# An antibody Fv against a Bifidobacterium sugar transferase

The starting design is an antibody Fv that meets a Bifidobacterium sugar transferase with all three heavy-chain CDRs and the third light-chain CDR.

Target sequence: MAIIINDYQPKGDETVEVQFPGSKTRYKVKSPDALTIGDLRAITSGDIDCFYTLFPAEAHPLLDQLHPEQLNGFITAWTGSPKD

Starting design: VH: QVQLQQSDAELVKPGASVKISCKASGYNTILYPIHWVKQKPEQGLEWIGYIIPFNSLIKYNEKFKGKATLTADKSSSTAYMQLNSLTSEDSAVYFCKMKRYSYWGQGTTLTVSS VL: DIVMTQSQKFMSTSLGNRVSVTCKASQNVDDDVAWFQQKPGQSPKTLIYSASTRHSGVPDRFTGSGSGTDFTLTINNVQSEDLAEYFCQQDYSVPVTFGGGTKLEIK

The prefixes H: and L: mark the binder's heavy and light chains, each numbered sequentially, and target residues carry no prefix. All structures and outcomes here are computed, not measured, and may be mistaken.

CDR-H1 lies against the target's helical residues P32, D33, L40 and T44, while CDR-H2 reaches I43, F51, N72 and T79. H:R100 in CDR-H3 forms a salt bridge with D33. The target's tail, G80 to D84, runs between the two chains, pairing its backbone with CDR-L3 and forming a salt bridge from D84 to H:K59. Each round modifies the best design so far, called the template.

## Round 1: H:I30L

Consider H:I30L, which is predicted to leave binding about the same. Leucine rests against T44 just as isoleucine does, although H:P33 loses touch with S81. This CDR-H1 site seems to accept either branching pattern, and isoleucine stays.

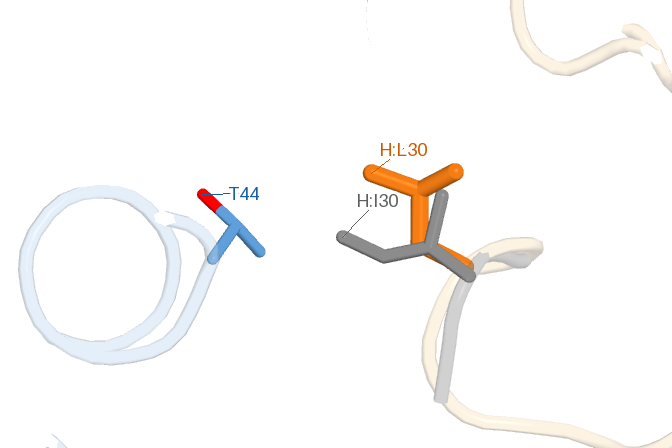
H:I30L beside T44, with the old side chain in gray, the new one in orange and target residues in blue. Each close-up shows one of several predicted models, with close polar atoms joined by dashes; the description keeps to bonds found in a majority of the models.

## Round 2: H:L57Q

Under H:L57Q, predicted affinity goes up. In CDR-H2, leucine packs against N72, whereas glutamine hydrogen-bonds to T76. An amide plausibly suits this polar stretch of helix better than a hydrocarbon does. H:Y101 also gains a hydrogen bond to D33, and the variant becomes the template.

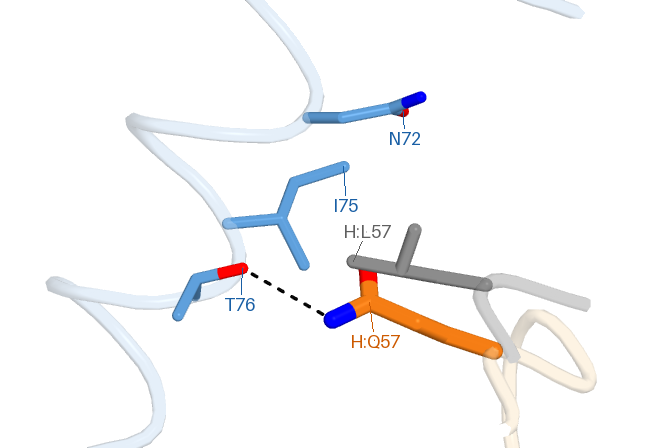
H:L57Q with N72, I75 and T76.

## Round 3: H:N28R and H:Y101N

Together, H:N28R and H:Y101N appear to improve binding in the model. In the template, H:N28 hydrogen-bonds to the backbone of P32 and D33. Arginine bonds to that of D33 and L35, keeps the contact with L40 and also lies against acidic D33, a reasonable neighbor for a long, positive side chain. H:N101 gives up the tyrosine's bond to D33 and finds no lasting partner. Neither substitution is tested alone, and both carry forward.

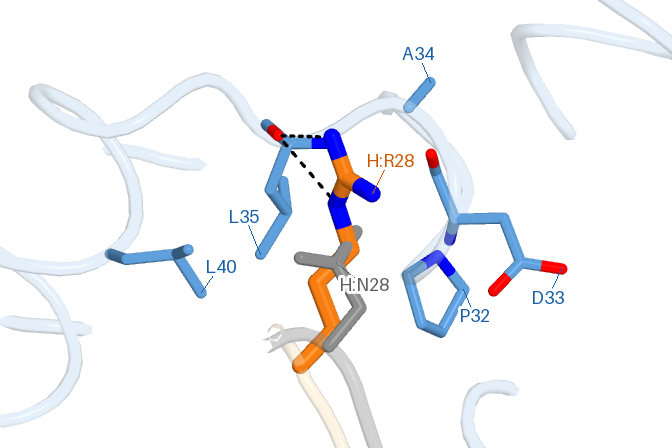
H:N28R with P32, D33, A34, L35 and L40.

## Round 4: L:S93F

The model suggests that L:S93F leaves affinity roughly where it was. Both side chains lie against K83, and neighboring L:V94 trades packing on D84 for K83. Extra bulk seems tolerated but unrewarded in this part of CDR-L3, so serine stays.

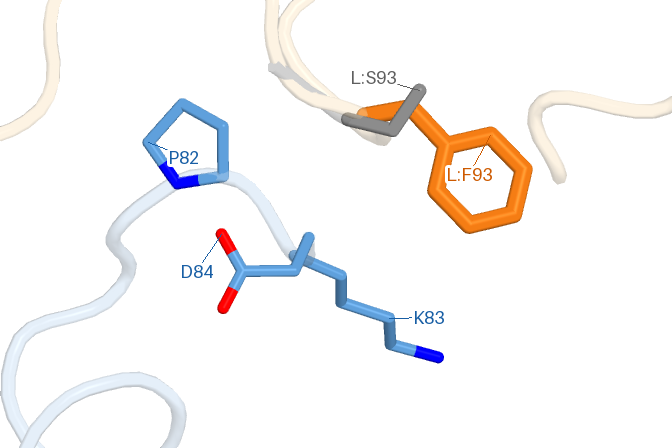
L:S93F with P82, K83 and D84.

## Round 5: H:L31W, L:S93M and L:V94E

Modeled here are H:L31W, L:S93M and L:V94E, which together appear to impair binding severely. No reliable placement of the Fv emerges, so the new contacts are unknown. In the template, H:L31 nestles among P32, L35 and L40, and L:V94 lies against P82 and D84. Tryptophan may crowd the first site and glutamate may repel D84, but neither effect can be separated from the other or from methionine replacing serine beside K83. The set is dropped.

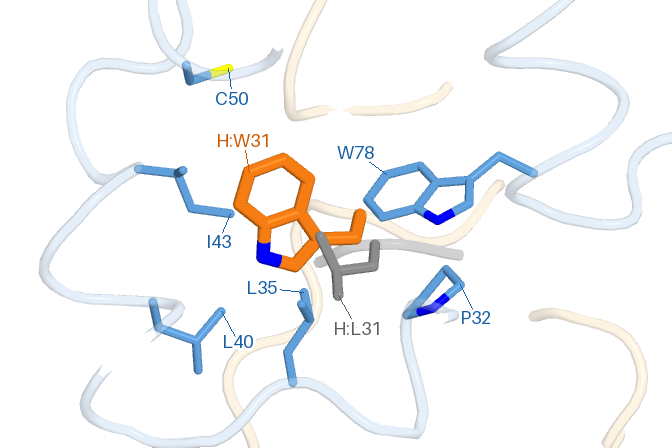
H:L31W with P32, L35, L40, I43, C50 and W78.

## Round 6: H:R28W, H:R100S and L:D91I

The variant with H:R28W, H:R100S and L:D91I has lower predicted affinity than the template. Tryptophan packs against I37 and L40 but loses the arginine's backbone hydrogen bonds. H:R100, which by now only grazes G80, gives way to a serine that bonds to the G80 backbone. L:I91, like the aspartate before it, just brushes the tail. The lost bonds at H:28 are a plausible but unisolated cause, and the template stands.

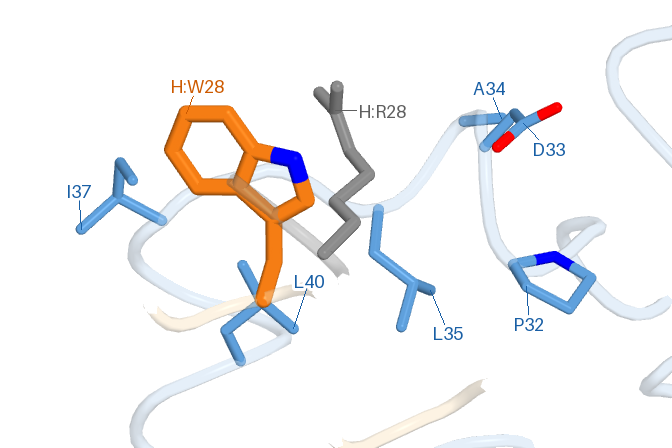
H:R28W with P32, D33, A34, L35, I37 and L40.

## Round 7: H:L31F and H:N55D

Consider H:L31F with H:N55D, a pair predicted to worsen binding sharply. Phenylalanine keeps the leucine's partners and adds I43 and W78. Aspartate presses against I75, which asparagine only skims, while H:F54 shifts from I75 to T44. The added contacts do not explain the loss. The ring may strain the fit, or the carboxylate may shed water beside a nonpolar group without compensation. Neither substitution is kept.

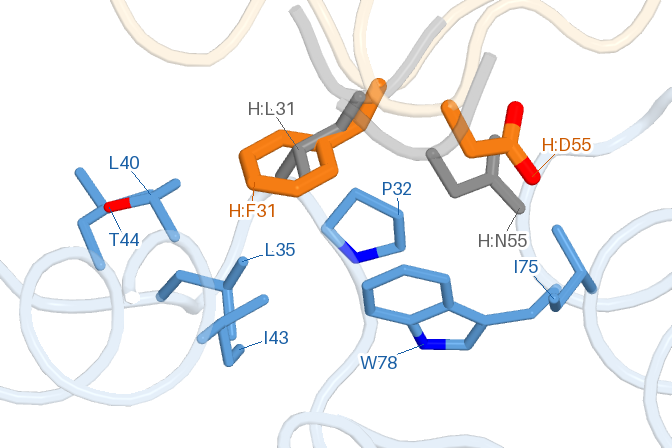
H:L31F and H:N55D with P32, L35, L40, I43, T44, I75 and W78.

## Round 8: L:S93D

Under L:S93D, computed affinity goes down. Serine's packing on K83 gives way to glancing contact along P82 to D84, with no salt bridge to the lysine. L:V94 comes away from D84, and H:Y32 loses its bond to the D33 backbone, though H:R28 gains one to that of P32. Repulsion from D84 may be responsible, and the substitution is discarded.

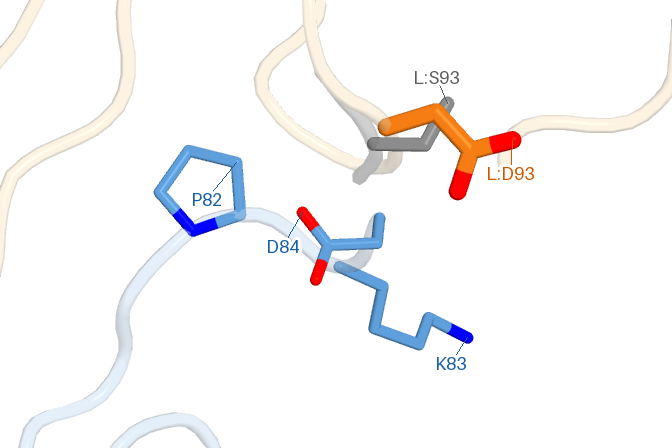
L:S93D with P82, K83 and D84.

## Round 9: L:S93N

L:S93N appears to have little effect on modeled binding. Asparagine also loses the serine's packing on K83 and sits loosely along the tail. Since it resembles aspartate in shape, the comparison suggests that negative charge, more than lost packing, costs L:S93D its predicted affinity. The template is unchanged.

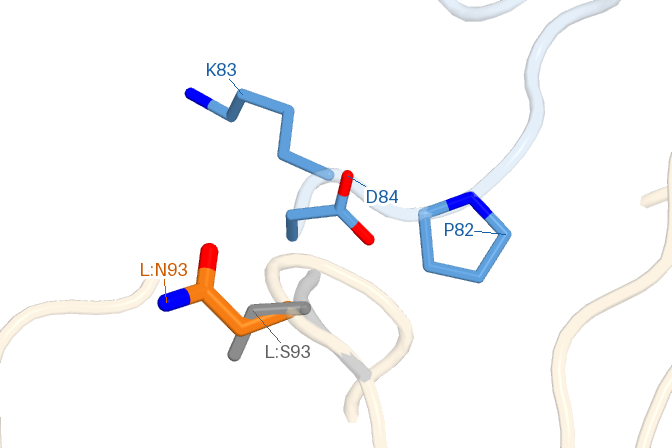
L:S93N with P82, K83 and D84.

## Round 10: H:Q57N

The model suggests that H:Q57N leaves affinity lower than before. Asparagine offers the same amide on a chain one methylene shorter, and the hydrogen bond to T76 fades to a faint touch. Reach therefore seems to matter along with polarity, and glutamine stays.

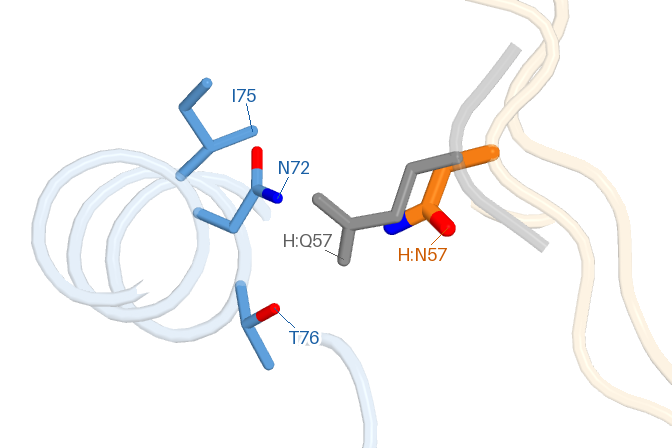
H:Q57N with N72, I75 and T76.

## Round 11: H:Y32L and L:V94K

Modeled next are H:Y32L and L:V94K, which appear to weaken binding greatly. The complex has no dependable arrangement from which to read contacts. Leucine lacks the hydroxyl that tyrosine offers D33, and lysine puts a long, charged chain where valine fits against P82 and D84. Either could be at fault, and both are dropped.

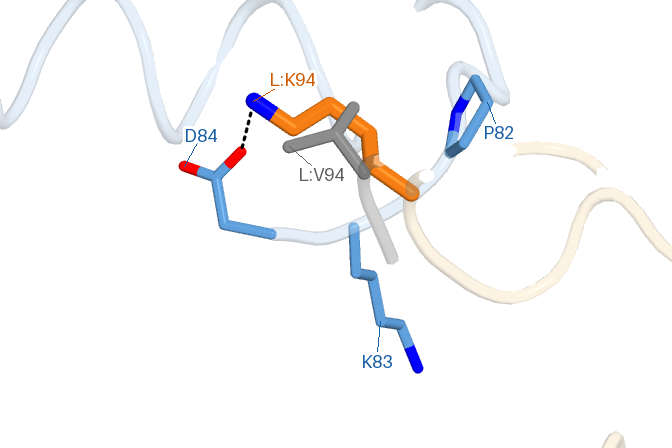
L:V94K with P82, K83 and D84.

## Round 12: H:Y32N

With H:Y32N alone, predicted affinity is lower than the template's. Tyrosine packs against P32 and hydrogen-bonds to the side chain and backbone of D33, whereas asparagine holds no stable contact. H:L31 also loses L40, and new packing of H:P33 on T79 and H:R100 on P32 does not appear to compensate. The site seems to need a ring and a far-reaching polar tip together, so tyrosine remains.

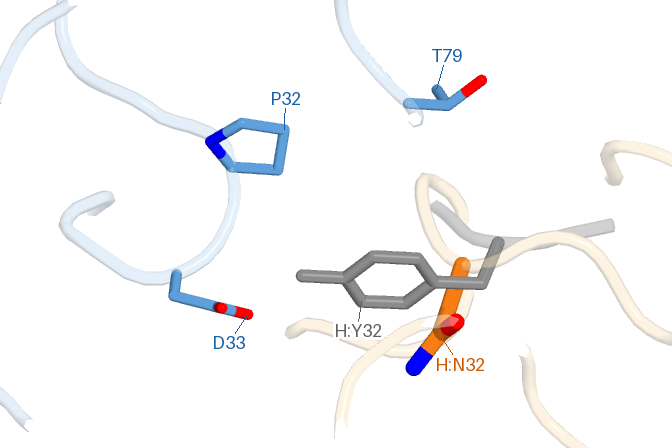
H:Y32N with P32, D33 and T79.

## Round 13: L:Y92F and L:S93T

Consider L:Y92F with L:S93T, which are expected to leave binding largely alone. Phenylalanine loses the tyrosine's packing on K83 but preserves the main-chain hydrogen bond to it, and threonine lies against K83 as serine does. The backbone pairing may matter more than these side chains. Neither is adopted.

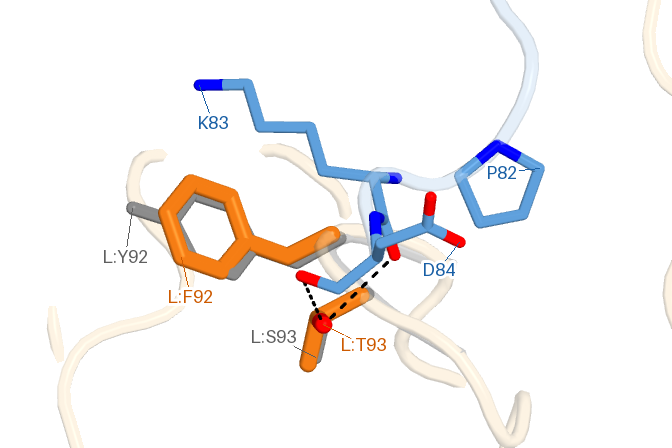
L:S93T and L:Y92F with P82, K83 and D84.

## Round 14: H:N55A, H:R100H and L:S93R

Under H:N55A, H:R100H and L:S93R, predicted affinity goes up. Alanine settles against F51 and I75, a nonpolar patch that asparagine hardly reaches. Histidine hydrogen-bonds to D33, replacing the arginine's marginal contact with G80. L:R93 keeps the packing on K83 and adds a bond to the D84 backbone, bringing positive charge near an acidic residue. H:Q57 also gains packing on N72 and I75, while H:F54 releases I75. The credit is shared, and all three enter the template.

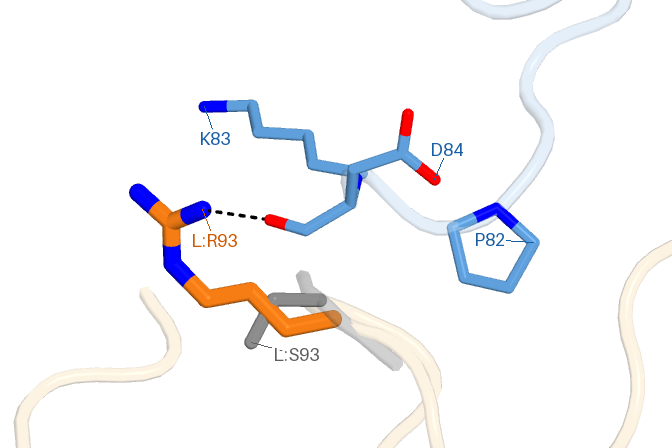
L:S93R with P82, K83 and D84.

## Round 15: L:V94A

L:V94A appears to leave computed binding essentially unchanged. Alanine gives up the valine's packing on P82 and D84 but retains the main-chain bond to K83, which again points to the backbone as the main grip. Valine is retained.

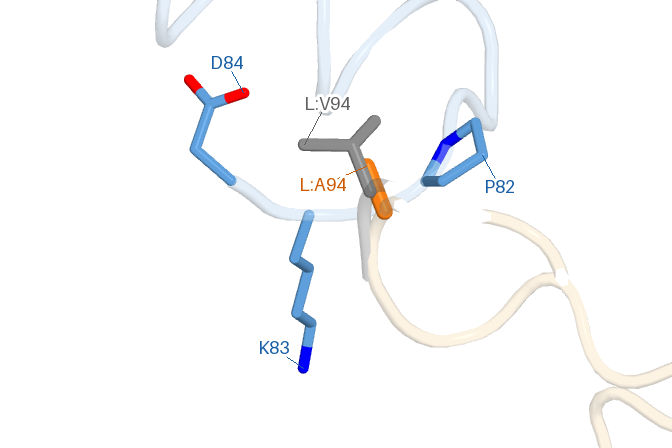
L:V94A with P82, K83 and D84.

## The final design

The best design is the template from round 14, carrying H:N28R, H:N55A, H:L57Q, H:R100H, H:Y101N and L:S93R. It is predicted to bind far better than the starting design, with a confidently modeled interface.

Final design: VH: QVQLQQSDAELVKPGASVKISCKASGYRTILYPIHWVKQKPEQGLEWIGYIIPFASQIKYNEKFKGKATLTADKSSSTAYMQLNSLTSEDSAVYFCKMKHNSYWGQGTTLTVSS VL: DIVMTQSQKFMSTSLGNRVSVTCKASQNVDDDVAWFQQKPGQSPKTLIYSASTRHSGVPDRFTGSGSGTDFTLTINNVQSEDLAEYFCQQDYRVPVTFGGGTKLEIK

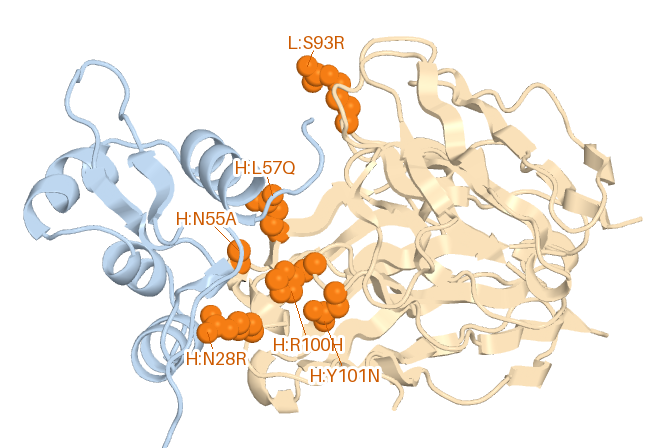
The whole final complex, with the target in pale blue, the binder in pale orange and side chains that differ from the start as orange spheres.

## What the target wants

Around P32 to L35, the predictions favor hydrogen-bonding side chains with reach: tyrosine at H:32 and, on evidence from combined substitutions, arginine at H:28 and histidine at H:100. The nonpolar face takes leucine at H:31, phenylalanine at H:54 and a small alanine at H:55. Beside it, H:57 does best with an amide long enough to meet T76.

The tail is held by H:H35, H:Y50 and L:V96 around P82, by H:K59 at D84, and by main-chain bonds from L:92 and L:94 to K83. L:93 accepts varied neutral side chains and carries arginine in the best design, while L:94 accepts valine or alanine.

The predictions argue against aspartate at L:93 and against shortening H:32 or H:57 to asparagine. Aromatics at H:28 or H:31, aspartate at H:55 and charges at L:94 also warrant caution, although each appears only alongside other substitutions.